# Shaping a minibinder against a sialic acid O-acetyltransferase

Target, a sialic acid O-acetyltransferase from Flavobacteriales (possibly a single domain): MIEGTKYIIIGGKGTAVNIAEGIWDAQNNHNAKVEFLGFAFDDEDFGDEINGFPILCKTNSLYEKYKKYKDVKFIFQMNNPLKMPEREALIKSYNIPTEKWGNFIHPSAFISKSVNMGFGNVIFVNCAIHSNVSIGNHCTFLAQTTIGHDTVIKNHVFTATHVCIGSSVNMEKNIFLGQKSAVKNNISIAENSLVGLGANLVKDIKESNKIIVGSPASAKSNIK

Starting minibinder, 63 residues: MSRRERRLLREIERNPGGLSLESRVVLVSLILGFDDFDESDVADFTPEETEELSKIYLKFRAQ

Computed backbone of the complex, before any changes:
């Protein structure tokens, strides 16, 4: 008998709250064997809870407090698309063993049986992940993201809602894809690319640290 | 067009590198379609970075 997974989110704002409610929905409306326990969050101005979910501890106390509970997994959800490398560094700084980072997949998502993924990922409502897709660690795919077959996604990739990633795409780490953006088949996207709302990427993005906008999209500016 | 976007456009017209923190948040939110960040996340933008983002937004609007 497989016991369910209990999640704690490092975070407390925006997407973190949306995913917390998605875990609650999976448990209560889809009979999934999951439970959202609460947040690890440092901003004392939020008091003891957020949207009815408890703030369990500070972020730096999380692992020590919960390491002994094998069914408790963590998800990191403090997202700033302008600070993706800093996000990567902060996650690493917790020194949390890889087995404590959970994946949350909403029951409404389609995940092909041949998909391979690491840890710390969120695949949210009505996503579709097709055959032979590889996903790294600490990625978040918000509602209605689709990923075409044979696409390779490295670590720390974040999609806002309704993103369409084509087939045989290669995405480096620390990429943010804005709401309703699209990626053509067979292109590569360099690390720390920031893709604007509704952008349609039709050719390789070869230089890292760029903001990419438009349809057809082009790299416009550097991110620090 | 919202009041916040109108304020942003007025600020860009006056000084595209010298936006208020609130307008920097609006600017980036409009470029990305994503708003899970706040003034502290954009506080350290240089005037040069802010001006470049302003130019991106203006080109975005022109499409």
């Amino acid at each position: 008998m497989i016991e369910g997974t209990k999640y704690i989110i490092i975070g407390g704002k925006g997407t973190a709250v949306n995913i917390a409610e998605g875990i609650w929905d999976a448990q209560n409306n889809h009979n999934a064997k999951v439970e959202f326990l609460g947040f690890a969050f440092d901003d004392e101005d939020f008091g003891d809870e957020i949207n009815g979910f408890p703030i369990l501890c500070k972020t730096n106390s999380l692992y020590e407090k919960y390491k002994k509970y094998k069914d408790v997994k963590f998800i990191f959800q403090m997202n700033n698309p302008l600070k993706m490398p800093e996000r990567e560094a902060l996650i690493k700084s917790y020194n949390i063993p890889t087995e404590k980072w959970g994946n949350f997949i909403h029951p409404s998502a389609f995940i092909s049986k041949s998909v391979n993924m690491g840890f710390g990922n969120v695949i949210f409502v009505n996503c579709a992940i097709h055959s032979n897709v590889s996903i790294g660690n600490h990625c978040t795919f918000l509602a209605q993201t689709t990923i075409g077959h044979d696409t390779v996604i490295k670590n720390h990739v974040f999609t806002a809602t309704h993103v369409c990633i084509g087939s045989s795409v290669n995405m480096e780490k620390n990429i943010f894809l804005g709401q309703k953006s699209a990626v053509k088949n067979n292109i590569s996207i360099a690390e720390n690319s920031l893709v604007g709302l509704g952008a349609n990427l039709v050719k390789d993005i070869k230089e890292s640290n760029k903001i990419i906008v438009g349809s057809p999209a082009s790299a416009k500016s550097n991110i620090k | 067009m919202s009041r916040r976007e109108r304020r942003l456009l007025r600020e860009i017209e006056r000084n595209p590198g010298g936006l208020s923190l609130e307008s920097r948040v609006v600017l980036v939110s409009l470029i990305l379609g994503f708003d899970d960040f706040d003034e502290s996340d954009v506080a350290d933008f240089t005037p040069e970075e802010t001006e470049e983002l302003s130019k991106i937004y203006l080109k975005f609007r022109a499409q």

The binder's second helix ends at a largely hydrophobic patch formed by target P81, L82, F176 and L194. The following loop runs past target K13, T15, N80 and K83, and the third helix lies against target I211, V213, K220 and S221.

All structures and outcomes here are a model's predictions, plausible but untested by experiment. Each trial is compared with the parent, the best design so far, and every mutation is in the binder.

## The loop and its flanking helices

Trial 1 combines D44R and I56V. Binder D44 forms a salt bridge with target K83, while I56 rests against target I211, V213, K220 and S221. Per the model, the pair probably leaves recognition intact, and the parent stays. R44 hydrogen bonds to the backbone of target L82 and pairs with target E86, while binder D41 takes over the bridge to K83. V56 keeps only target V213, so gains and losses may cancel.

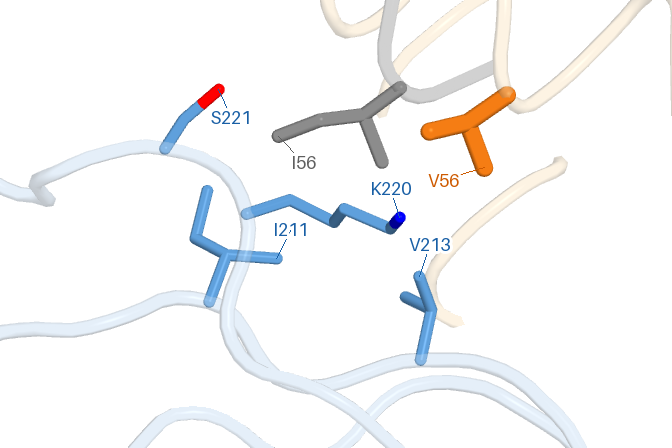
I56V beside target I211, V213, K220 and S221, with the old side chain gray, the new one orange and target residues blue. The close-ups each come from a single predicted structure, whose polar contacts are dashed; some don't hold up in repeat predictions, and the text doesn't count them.

Trial 2 makes L32F in the second helix, where leucine touches target P81, F176 and L194 and shares a backbone hydrogen bond with Q179. Scoring suggests better binding, and L32F joins the parent. F32 keeps that bond and contacts target L82, F176, L194, V195, G196 and I211. The larger ring probably fills this hydrophobic patch more completely.

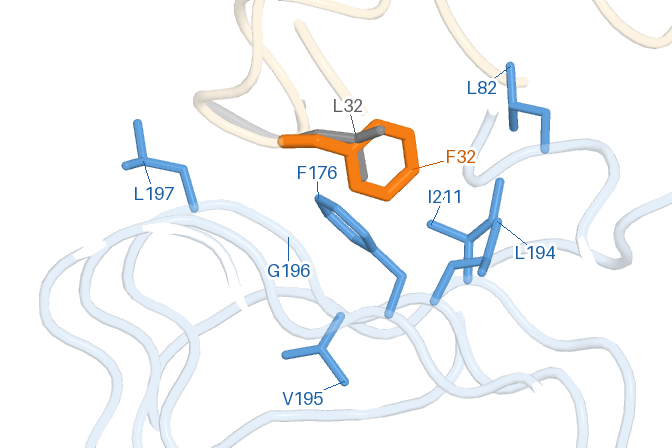
L32F among target L82, F176, L194, V195, G196, L197 and I211.

Trial 3 pairs G33M with D36T in the loop. G33 grazes target A160, Q179 and L197, while D36 lies against target G14 and T15, hydrogen bonding to the latter's backbone and side chain. The pair is predicted to be strongly unfavorable for binding and is dropped. The variant cannot be placed reliably, so contacts offer no explanation and neither mutation can be singled out.

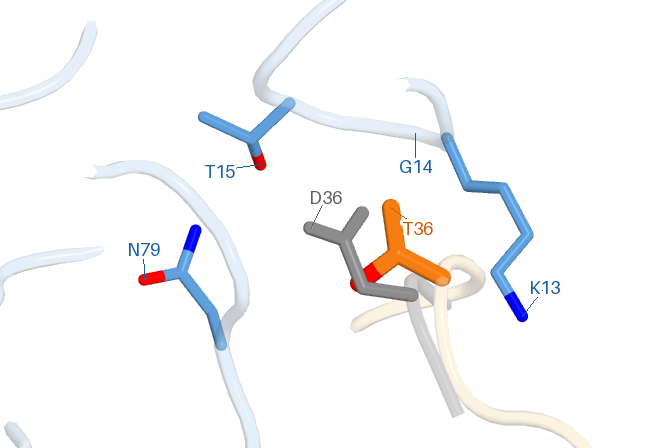
D36T near target K13, G14, T15 and N79, with the variant laid onto the parent's pose.

Trial 4 makes D38S, replacing a loop aspartate that forms a salt bridge with target K13. Per the model, recognition is probably unchanged, and the parent stays. Serine only brushes K13, suggesting that the bridge adds little, as is common where water competes for charges.

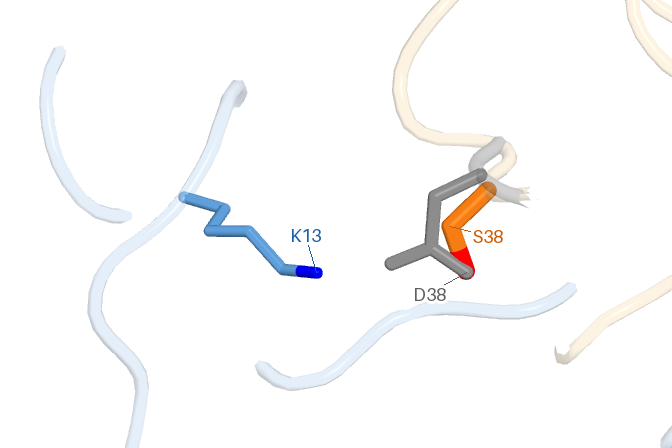
D38S beside target K13.

Trial 5 makes I56Y in the third helix, where the parent's isoleucine touches target V213 and K220. Scoring suggests poorer binding, so isoleucine remains. Tyrosine finds no lasting contact, and binder V28 loses target L82. The ring may be too bulky to settle where a smaller aliphatic side chain fits.

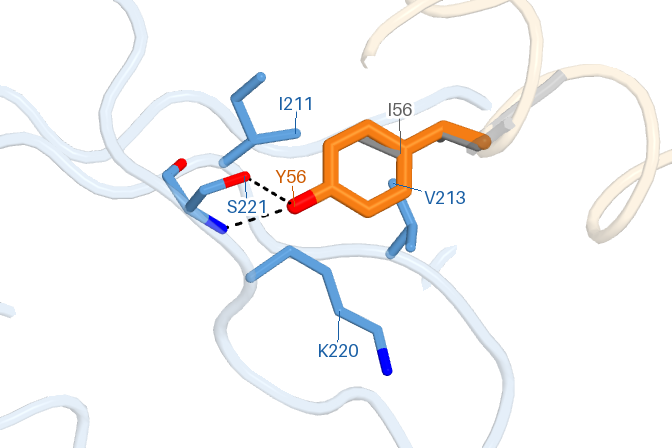
I56Y near target I211, V213, K220 and S221.

## The ends of the loop

Trial 6 makes G33N at the start of the loop, where glycine lightly touches target A160, Q179 and L197. The mutation is computed to be unfavorable for binding and is set aside. Asparagine contacts target Q179 and L197 and hydrogen bonds to Q179, but binder F32 loses its backbone bond to that residue. A side chain here may strain a turn that glycine makes easily.

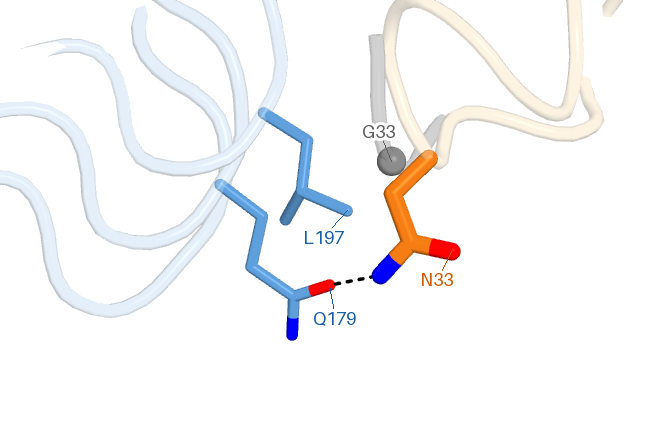
G33N beside target Q179 and L197.

Trial 7 makes F45L near the loop's other end, where phenylalanine leans on target L82. Per the model, F45L probably enhances recognition, and it is carried forward. Leucine makes only glancing contact with L82, so the contacts do not explain the gain.

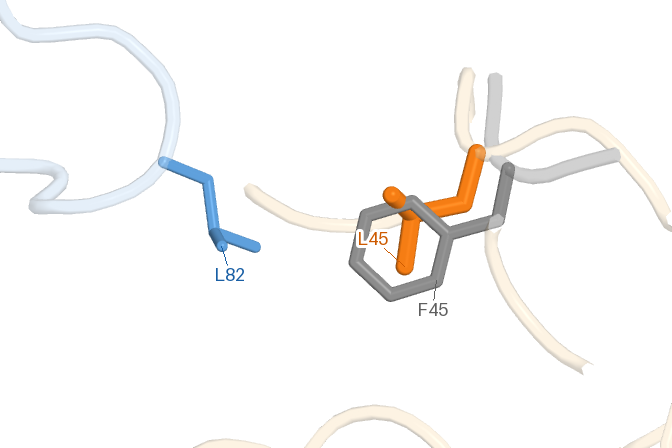
F45L beside target L82.

Trial 8 makes G33Q, again replacing the glycine near target A160, Q179 and L197. Scoring predicts poorer binding, and glycine stays. Glutamine lies against target Q179 and L197, and binder D36 gains a hydrogen bond to target N79. As with asparagine, added contacts bring no benefit, which suggests that glycine's backbone freedom matters more.

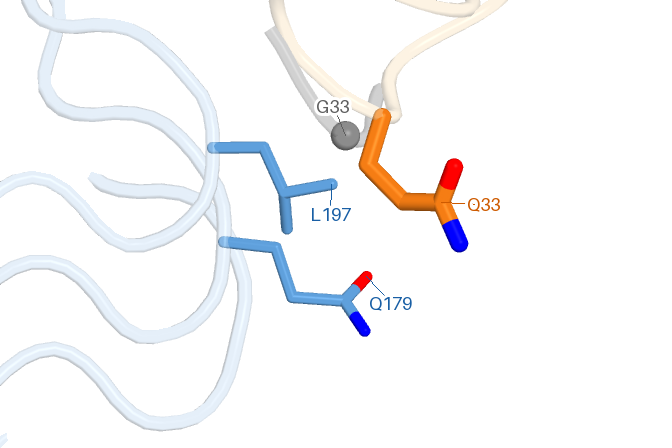
G33Q beside target Q179 and L197.

## The hydrophobic patch

Trial 9 combines F32Y and F34N. F32 contacts target L82, F176, L194 and V195 and bonds to the Q179 backbone, while F34 touches target N79, P81, F158 and F176. The pair is predicted to be highly unfavorable for binding and is discarded. No dependable structure of the complex emerges. Polar groups probably suit this patch poorly, though the two effects cannot be separated.

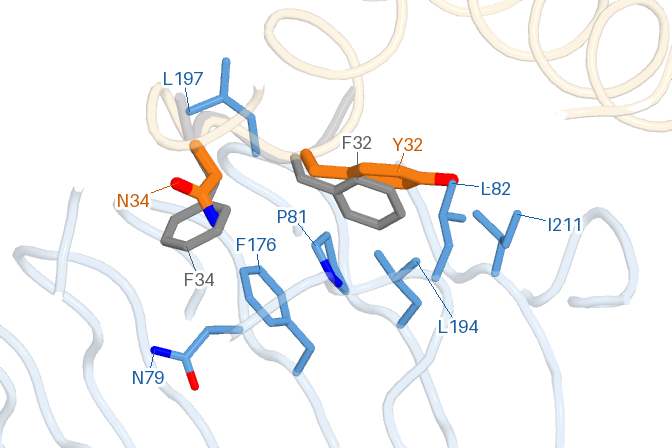
F32Y and F34N among target N79, P81, L82, F176, L194, L197 and I211.

Trial 10 makes F32D, replacing the same ring against target L82, F176, L194 and V195. Per the model, F32D probably impairs recognition severely, and phenylalanine stays. Aspartate keeps the backbone bond to target Q179 but packs against only P81 and F176, and binder L53 loses target I223. The likely cost is lost packing, plus a charge in nonpolar surroundings.

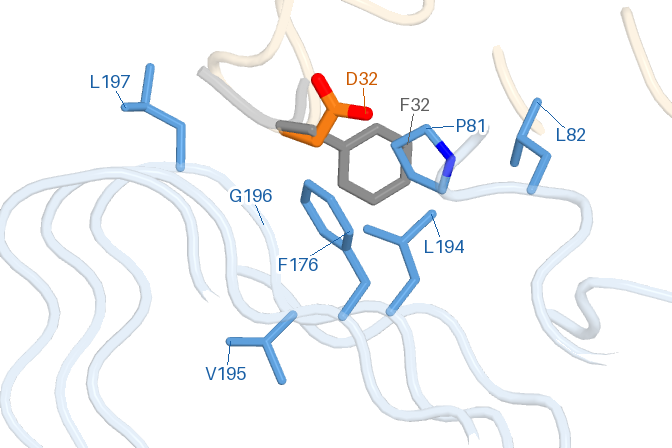
F32D among target P81, L82, F176, L194, V195, G196 and L197.

Trial 11 pairs F32Q with E52Q. F32 occupies the hydrophobic patch, while E52, in the third helix, skims target S221 and N222. Scoring suggests far poorer binding, and neither is kept. The variant's placement is too uncertain to read contacts. Losing the ring is a plausible cause, given F32D, but E52Q may contribute.

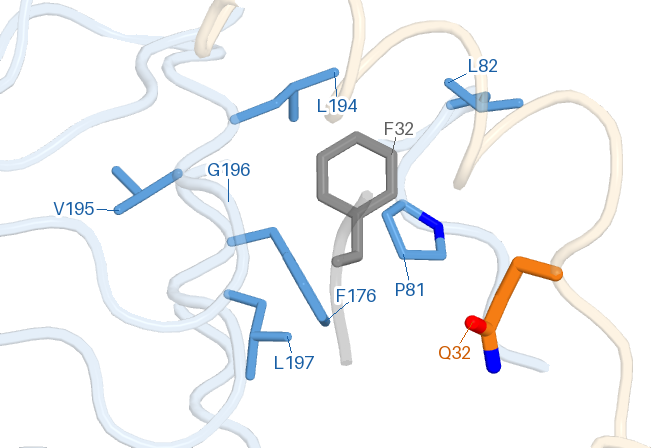
F32Q near target P81, L82, F176 and L194 through L197, with the variant laid onto the parent's pose.

## Along the loop and out to the helices

Trial 12 combines D44L and I56E. D44 pairs with target K83, and I56 touches target I211, V213 and K220. The combination is expected to be very unfavorable for binding, so the parent stands. L44 touches K83 without a salt bridge, E56 keeps only V213, and binder F32 loses target L82. The missing bridge, the new charge beside a nonpolar surface, or both may be responsible.

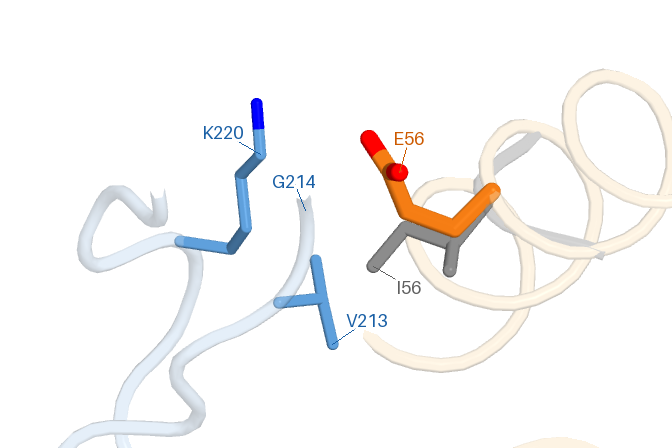
I56E near target V213, G214 and K220, with the parent laid onto the variant's pose.

Trial 13 combines F37I and D38S. F37 rests on target N80 and P81, and D38 pairs with target K13. Per the model, the two probably enhance recognition, and both enter the parent. I37 keeps P81, and S38 hydrogen bonds to K13. Since D38S alone is neutral in an earlier parent, isoleucine's fit against the proline may be the difference, although the two could act together.

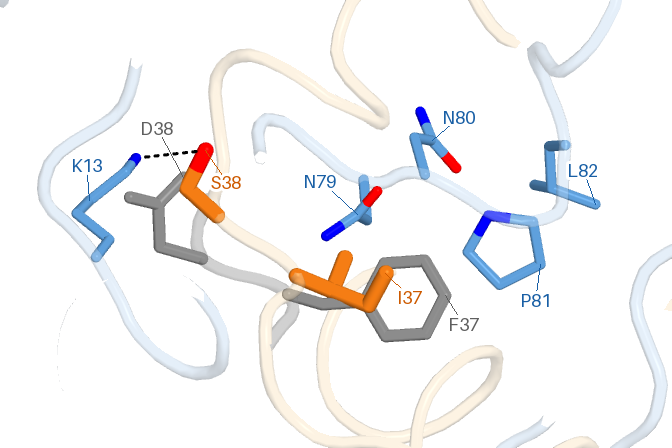
F37I and D38S near target K13, N79, N80, P81 and L82.

Trial 14 makes F34W, where phenylalanine contacts target N79, P81, F158 and F176. Scoring predicts poorer binding, and F34 remains. Tryptophan trades N79 for target L142 and A160, while binder D36 stops packing against target T15. The larger ring may nudge the neighboring loop out of position.

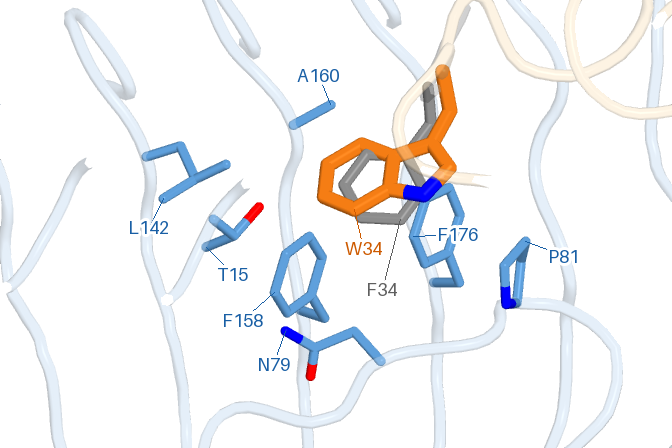
F34W among target T15, N79, P81, L142, F158, A160 and F176.

Trial 15 makes L30Y in the second helix, where leucine just reaches target L197. The mutation is modelled as neutral for binding and is not kept. Tyrosine hardly meets L197 either, while binder F60 shifts from target L197 to V213. Position 30 probably lies too far toward the rim to matter much.

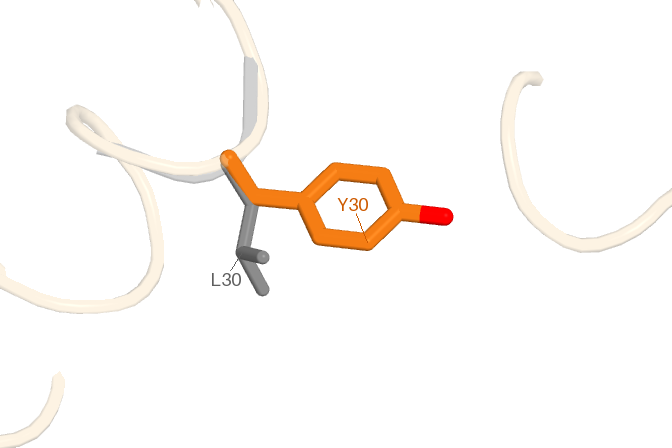
L30Y, with no target residue close enough to be drawn.

Trial 16 makes F60M in the third helix, where phenylalanine rests on target L197. Per the model, F60M probably enhances recognition, and it is kept. Methionine meets target V213 instead, while binder E49 gains target I223 and binder E52 gains target S221. The flexible side chain may let the helix settle more closely.

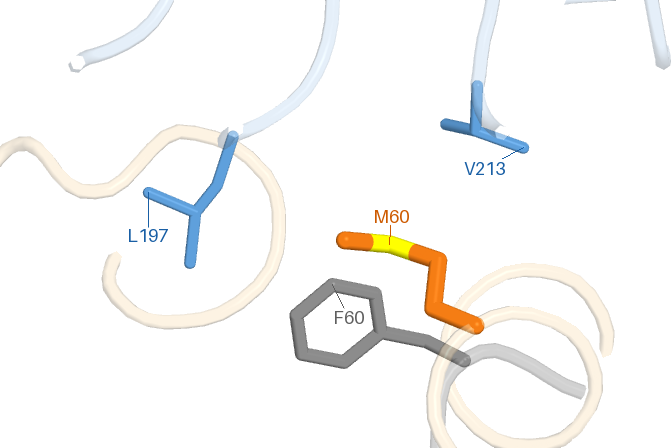
F60M near target L197 and V213.

## The whole interface

The best design carries L32F, F37I, D38S, F45L and F60M. It is predicted to bind far better than the start, with a confidently modelled interface.

Its sequence: MSRRERRLLREIERNPGGLSLESRVVLVSLIFGFDDISESDVADLTPEETEELSKIYLKMRAQ

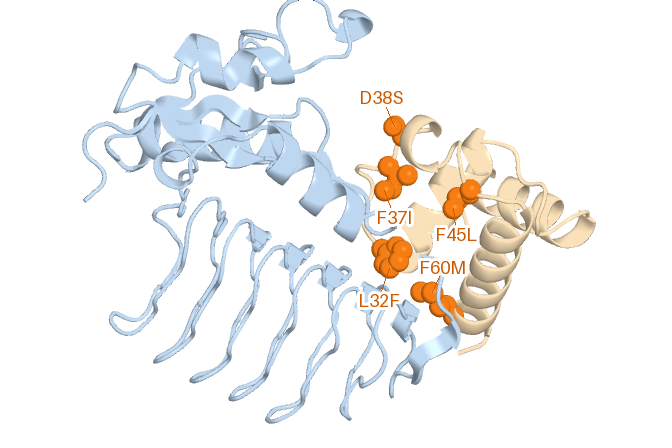
The final complex, with the target pale blue, the binder pale orange and side chains that differ from the start as orange spheres.

The predictions favor a hydrophobic center, with phenylalanines at binder positions 32 and 34 covering target P81, L82, F158, F176 and L194, and glycine between them. Backbone hydrogen bonds from binder 31 and 32 to target L197 and Q179 accompany this packing. In the loop, the favored design has aliphatic residues at 37 and 45, while D36, S38 and D44 make polar contacts with target T15, K13 and K83, respectively. On the third helix, isoleucine at 56 and methionine at 60 suit the surface around target V213.

The predictions argue against aspartate at binder position 32, amide side chains at 33, tryptophan at 34 and tyrosine at 56. Other polar replacements at 32, 34 and 56 also look risky, though they appear only in pairs. Fit seems to matter more here than a larger side chain or an extra contact.